Interviewer: What is the target?

Designer: An Imm32 family immunity protein from Brevundimonas sp., possibly just one domain of it. The binder is a nanobody.

Interviewer: Here are the sequences, each numbered sequentially along its chain.

Target: MPAATPEDQKAVSEIYDALWALVDRRTQPEQFPEFVATRHHENAVELAGNTDGLLLLAAYALRTAMAKHEGYHEHIDEVAFAKAGSVSVIISRL

Starting nanobody: QVQLVESGGGLVQAGGSLRLSCAASGRTLYIVIMGWFRQAPGKEREFVAAITKFNKRTYYADSVKGRFTISRDNAKNTVYLQMNSLKPEDTAVYYCAASDGSIRYYNDPDDYNYWGQGTQVTVSS

This is the structural model for those sequences.
């Protein structure tokens, strides 16, 4: 997608901010984002998570989509919010 | 657009304790990890501890494991480093660091894009 207009950039930024704020507000000591990526067969990967984990995955994808530079990427692994044992996921902007 | 301010450093005798604080301000909503690095004179900046925002996973350098505890108060956007059983080798400037980006290595300073100005910790024999 070509560079968004100022109106489009603002709209996307508001969606991103609202999504992060929602996950942050919902996060509690015993209720936090959970996400795991699992390879099932040679051609399938399952991306599973609780509601907050899937919302956060969407936020990572949105931030990557809005990146200024081709090749920008995000890692989703144990350091981010994936559970131990998840395969590493890389979301990249073409 | 994020500022980090450290406090709590000072002079302490070996075997003593200190608690460092790092308050984050600005656009802090997106910070996913905060941590502490330290630098002694003539040495490279080295990793001390880090804590993630959402699942509060903690990471420690081997040299501080069991003596230091990192914690986070998300409501105050503040990270603490409780430093017990201090040794002269812990003498350094302690820097708070944070990232709102993709983190590949929690112990690599290049993965952190916000830094405090540092607070001196001096442990006397």

Where is the site?

Designer: It spans a helical surface around the target's Asp17, Trp20 and Asp24, a strand bearing His75, and loops around Phe32 and Val79. All structures and changes in binding here are computed, and none is confirmed by measurement.

Interviewer: Do histidine in place of the binder's Tyr30 and alanine in place of Ser102 improve binding?

Designer: No, the prediction is a regression, with no reliable pose. In CDR1, Tyr30 lies against the target's Tyr16 and Trp20 and hydrogen-bonds to Asp17. In CDR3, Ser102 bonds to the target's His75 backbone. Either change could be responsible.

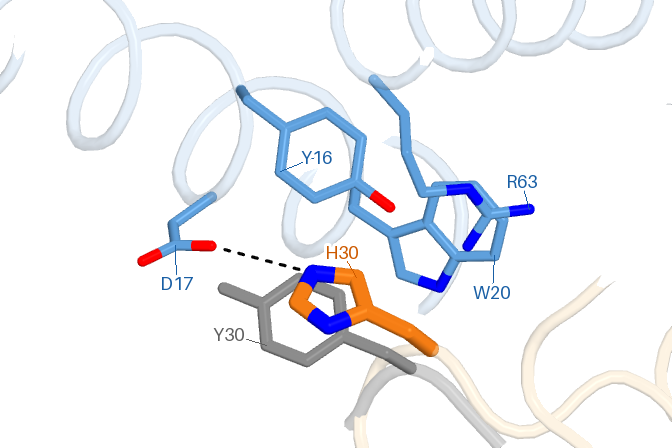
Histidine in place of Tyr30 near the target's Tyr16, Asp17 and Trp20, with the old side chain gray, the new one orange and target residues blue. The close-ups each come from a single predicted structure, whose polar contacts are dashed; some don't hold up in repeat predictions, and the text doesn't count them.

Interviewer: How would you classify phenylalanine in place of Tyr30 alone?

Designer: As affinity-reducing in the prediction, again without a dependable pose. Only the hydroxyl is removed, which suggests that its bond to the target's Asp17 matters.

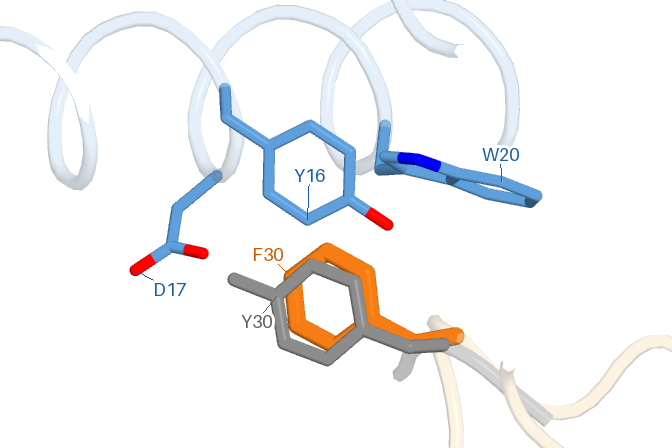
Phenylalanine in place of Tyr30, beside the target's Tyr16, Asp17 and Trp20.

Interviewer: Would tyrosine in place of Asn55 and histidine in place of Arg104 make the binder better?

Designer: Probably, yes, and this design becomes the current lead. In CDR2, Asn55 touches only the target's Phe32, whereas tyrosine also reaches Phe81, Lys83 and the Pro33 backbone. The binder's His104 keeps arginine's contact with the target's His75 and adds a hydrogen bond. Either mutation may contribute.

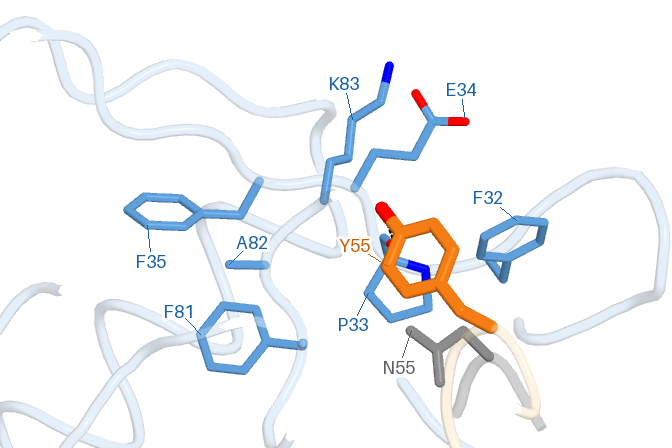
Tyrosine in place of Asn55, among the target's Phe32, Pro33, Phe81 and Lys83.

Interviewer: Is arginine in place of Tyr55, with glycine in place of His104, worth pursuing?

Designer: No, it is predicted to bind worse. Arginine trades ring packing on the target's Phe81 for a backbone hydrogen bond, and glycine only grazes His75. I can't separate the effects.

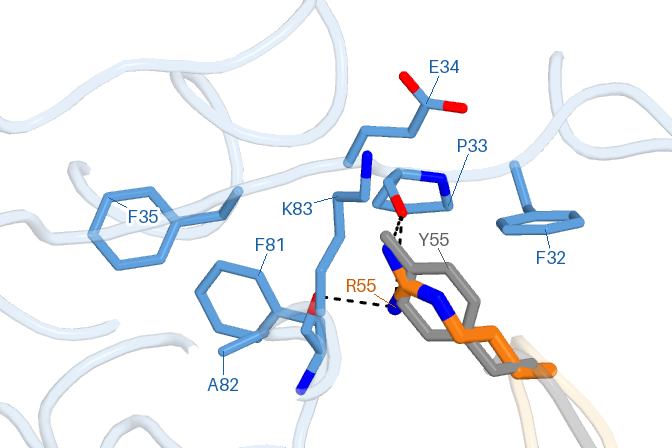
Arginine in place of Tyr55, near the target's Phe32, Phe81 and Lys83.

Interviewer: Are histidine in place of Lys53 and tryptophan in place of Tyr55 an improvement?

Designer: No, a large predicted regression, with no trustworthy pose. Histidine is a poor substitute in lysine's salt bridge to the target's Asp24, and tryptophan may be too bulky between Phe32 and Phe81.

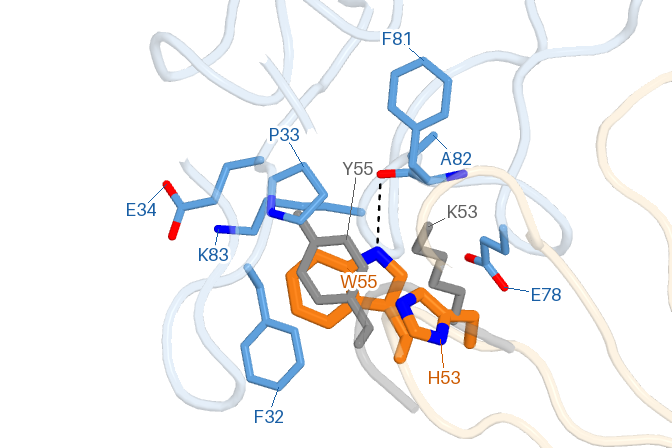
Tryptophan in place of Tyr55 and histidine in place of Lys53, with the target's Phe32, Phe81 and Lys83.

Interviewer: How do you classify methionine in place of Ile33 with tyrosine in place of His104?

Designer: Affinity-reducing, by prediction. Methionine sits more firmly on the target's Val79, but tyrosine meets His75 without histidine's hydrogen bond. The binder's Tyr55 also shifts from the target's Lys83 to Glu34, so the cause is uncertain.

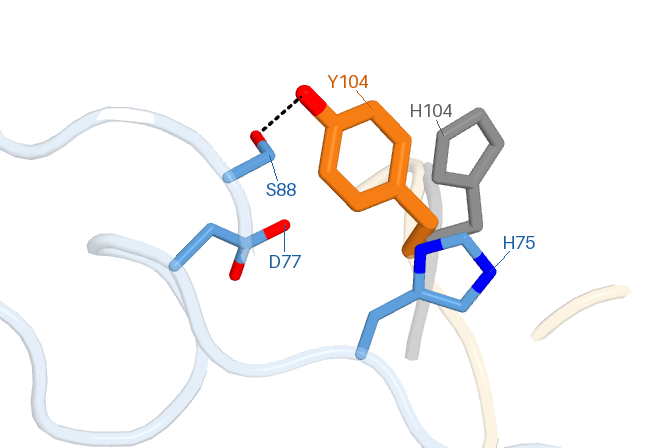
Tyrosine in place of His104, near the target's His75 and Asp77.

Interviewer: Would tryptophan in place of Phe54 and lysine in place of Tyr55 help?

Designer: Probably not; the model looks worse. Tryptophan gains the target's Thr27 but leaves Trp20, while lysine loses Phe81, Lys83 and the Pro33 bond. This largely hydrophobic patch may prefer the original rings.

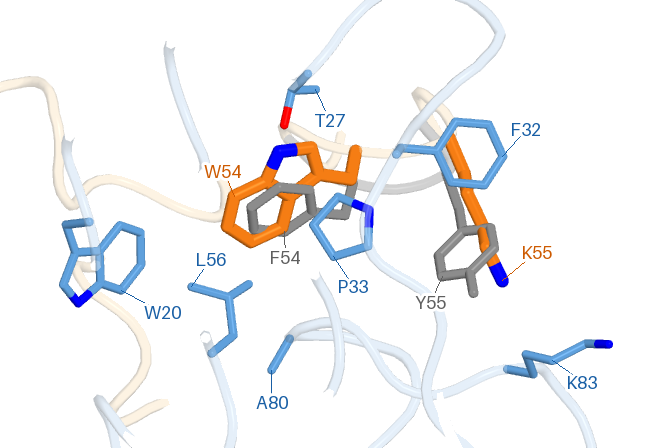
Tryptophan in place of Phe54 and lysine in place of Tyr55, near the target's Trp20, Thr27 and Phe32.

Interviewer: Is valine in place of Tyr30, with leucine in place of Ser102, worth pursuing?

Designer: No, predicted binding is far worse, and the pose is unresolved. Valine has neither a ring for the target's Trp20 nor a hydroxyl for Asp17. Leucine might also crowd the target's Glu74 and His75, where serine makes backbone bonds.

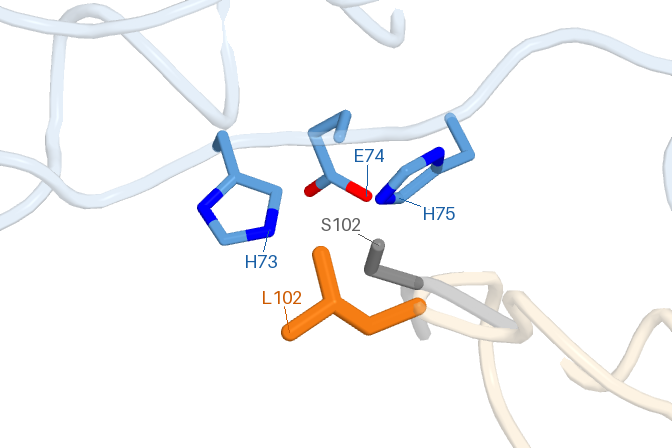
Leucine in place of Ser102, beside the target's His73, Glu74 and His75.

Interviewer: Do methionine in place of Phe54 and glutamine in place of Arg57 improve things?

Designer: No, they bring a large predicted regression and no credible pose. They remove a ring nestled among the target's Trp20, Pro33, Leu56 and Phe81, and a salt bridge to Glu78. Either loss could matter.

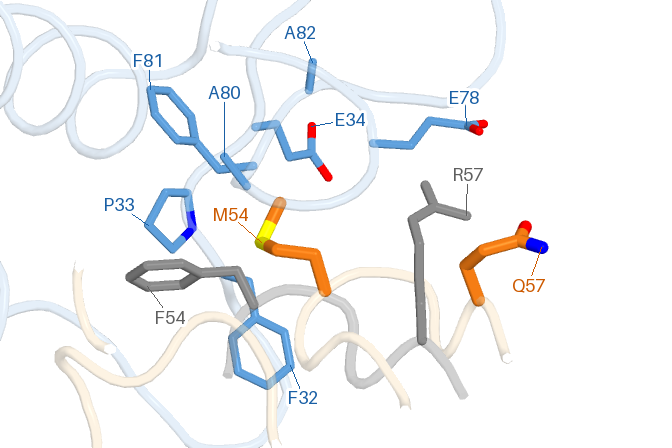
Methionine in place of Phe54 and glutamine in place of Arg57, near the target's Pro33, Glu78 and Phe81.

Interviewer: Where would you class proline in place of Arg27 with asparagine in place of Ser102?

Designer: As strongly affinity-reducing in the model, which settles on no pose. Proline forfeits arginine's salt bridge to the target's Asp17 and may distort CDR1. Asparagine may fit poorly beside the target's Glu74.

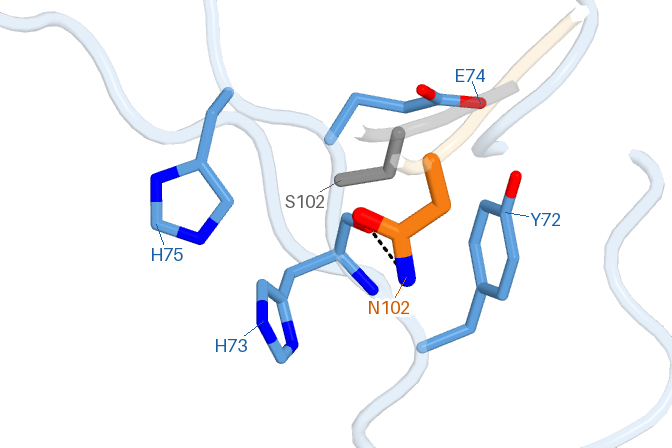
Asparagine in place of Ser102, beside the target's Glu74 and His75.

Interviewer: Would tyrosine in place of Arg57 make a better binder?

Designer: Probably, yes, so it becomes the current lead. Tyrosine gives up the salt bridge but still rests on the target's Glu78 and Ala84, adding Lys83 and a bond to the Ala84 backbone. Fit along this loop seems to outweigh charge, even though the binder's Lys53 also loses the target's Asp24.

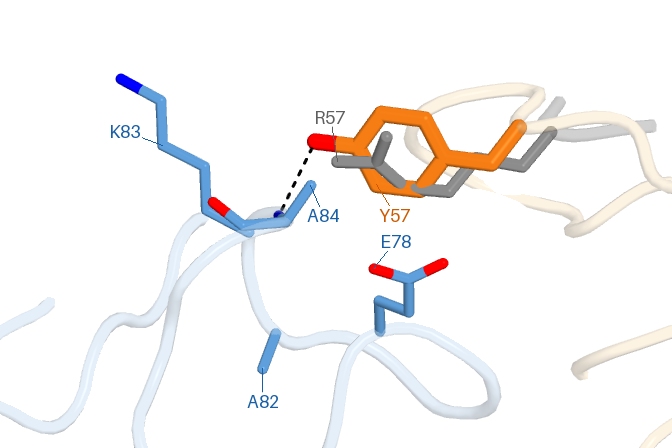
Tyrosine in place of Arg57, along the target's Glu78, Lys83 and Ala84.

Interviewer: Is serine in place of His104 worth pursuing?

Designer: Not for binding; the prediction is about unchanged, so histidine stays. Serine only brushes the target's His75, suggesting that histidine's hydrogen bond adds little here.

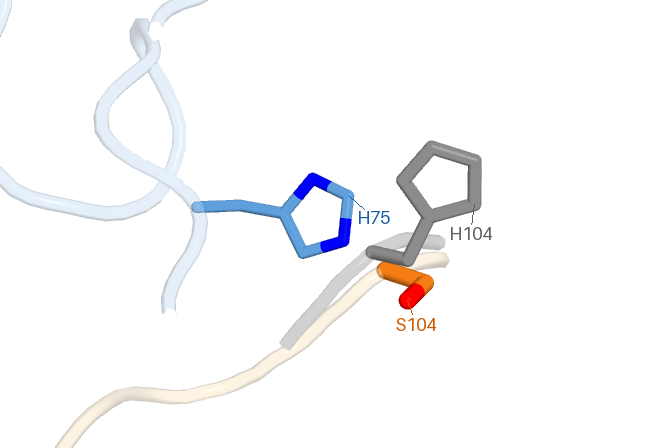
Serine in place of His104, beside the target's His75.

Interviewer: Are leucine in place of Ile33 and arginine in place of Lys53 an improvement?

Designer: Yes, a predicted improvement, and both carry forward in the current lead. Leucine keeps isoleucine's contact with the target's Val79. Where lysine has no stable partner, arginine restores the salt bridge to Asp24. Its reach is a plausible explanation, though neither mutation is isolated.

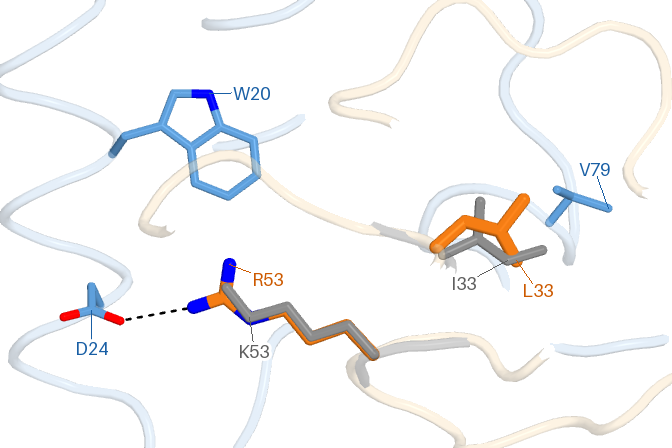
Leucine in place of Ile33 and arginine in place of Lys53, with the target's Trp20, Asp24 and Val79.

Interviewer: How would you classify asparagine in place of Leu29?

Designer: Affinity-reducing, as computed. Leucine covers the target's Trp20 and Asp24, while asparagine keeps only Asp24, and several CDR2 contacts fall away too. The tryptophan apparently wants a hydrophobic neighbor.

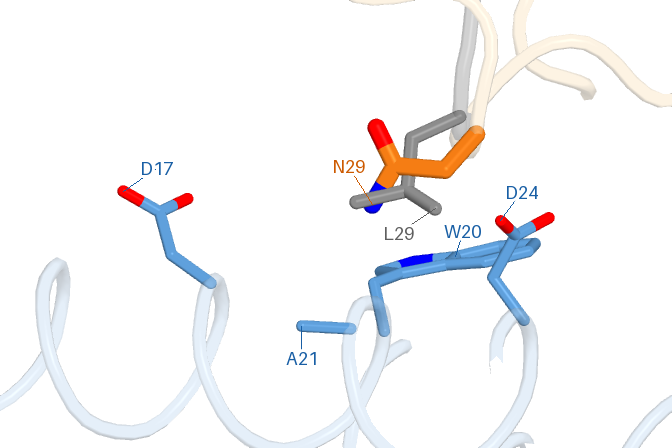
Asparagine in place of Leu29, near the target's Trp20 and Asp24.

Interviewer: Would asparagine in place of Leu29 together with arginine in place of Tyr30 be better?

Designer: Probably not; it looks far worse than the current lead. Both new residues engage the target's Asp17, arginine through a salt bridge, but both leave Trp20. The pose shifts, and the binder's Leu33 and Thr52 lose the target's Val79. New polar bonds don't appear to repay that packing.

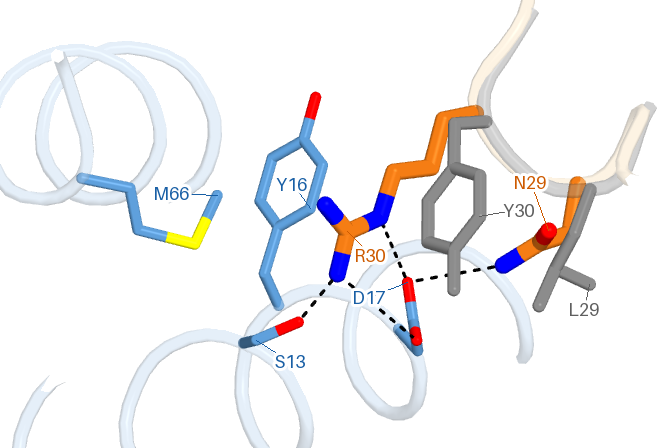
Arginine in place of Tyr30 and asparagine in place of Leu29 near the target's Ser13, Tyr16 and Asp17, with the old binder laid onto the new pose.

Interviewer: Is lysine in place of Thr52 worth pursuing?

Designer: No, it is expected to bind far worse, with no convincing pose. Threonine tucks against the target's Val79, where a long, charged side chain probably has no room.

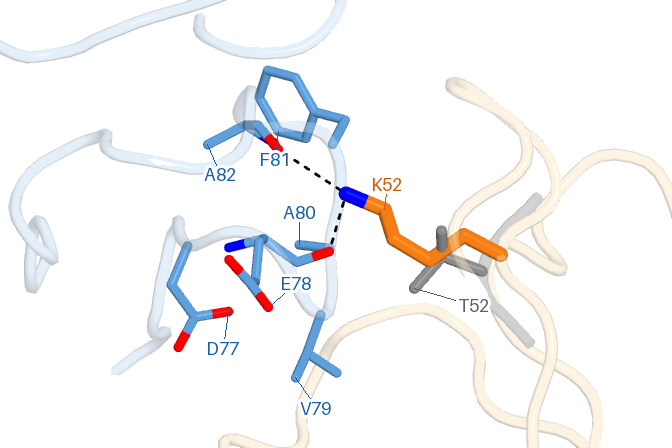
Lysine in place of Thr52, near the target's Glu78, Val79 and Ala80.

Interviewer: Do isoleucine in place of Val32 and alanine in place of Ser102 improve binding?

Designer: No, predicted binding is neither better nor worse. Isoleucine keeps the target's Ala80 and adds Trp20, to no evident benefit. Alanine, like serine in the current lead, only skims the area around Glu74.

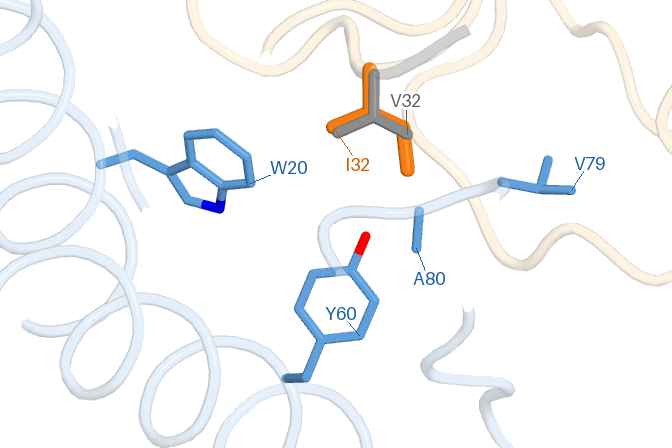
Isoleucine in place of Val32, near the target's Trp20 and Ala80.

Interviewer: How do you classify serine in place of Leu29 with arginine in place of Tyr30?

Designer: Strongly affinity-reducing by prediction, with no reliable pose. Both side chains covering the target's Trp20 give way to polar ones, which likely undermines that patch.

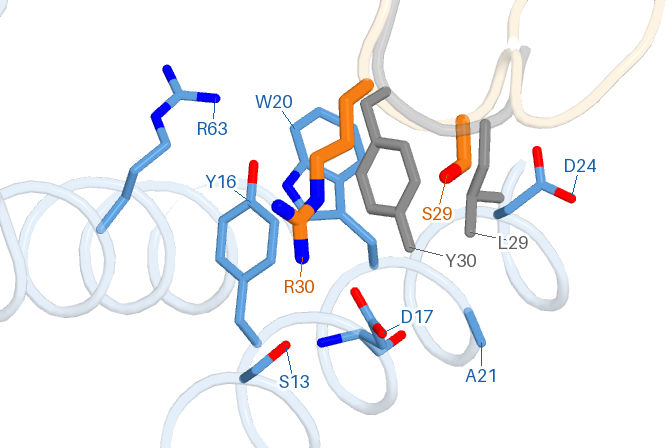
Arginine in place of Tyr30 and serine in place of Leu29 near the target's Asp17 and Trp20, with the variant laid onto the earlier design's pose.

Interviewer: Would alanine in place of Ser102 alone make the binder better?

Designer: Probably not; it looks unchanged, so serine stays. Alanine settles against the target's Glu74, where serine makes only light contact. The hydroxyl seems dispensable in this design.

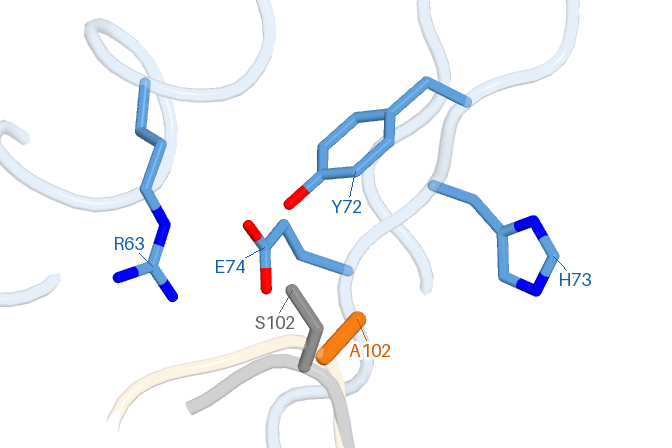
Alanine in place of Ser102, near the target's Arg63, Tyr72 and Glu74.

Interviewer: Which design is best overall?

Designer: The one carrying Leu33, Arg53, Tyr55, Tyr57 and His104. It is predicted to bind far better than the starting nanobody, with moderate confidence in the interface.

Its sequence: QVQLVESGGGLVQAGGSLRLSCAASGRTLYIVLMGWFRQAPGKEREFVAAITRFYKYTYYADSVKGRFTISRDNAKNTVYLQMNSLKPEDTAVYYCAASDGSIHYYNDPDDYNYWGQGTQVTVSS

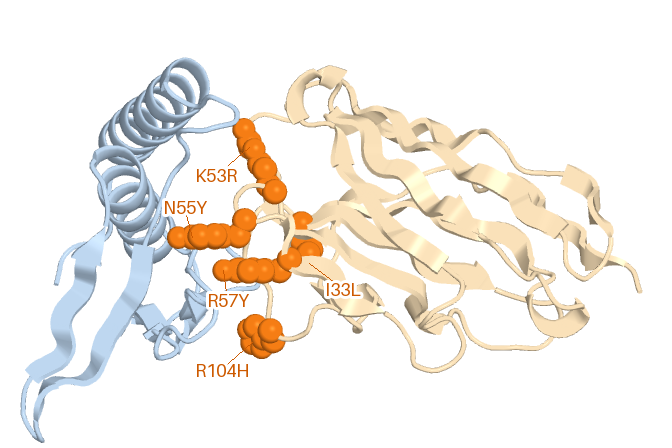
The final complex, with the target pale blue, the binder pale orange and side chains that differ from the start as orange spheres.

Interviewer: What does this target want from a binder?

Designer: The predictions favor a hydrophobic Leu29 over the target's Trp20, and Tyr30 offering both a ring and a hydroxyl for Asp17. They favor the binder's Phe54, Tyr55 and Tyr57 as aromatic cover for the target's loops around Phe32 and Phe81, and a compact Thr52 against Val79. The binder's Arg27 and Arg53 pair with the target's Asp17 and Asp24, though neither is tested alone.

Binder position 102 tolerates serine or alanine, and 104 histidine or serine. The predictions argue against polar replacements at 29, losing tyrosine at 30, a long charged residue at 52 and, less certainly, trading the ring at 54 or 55 for a flexible chain.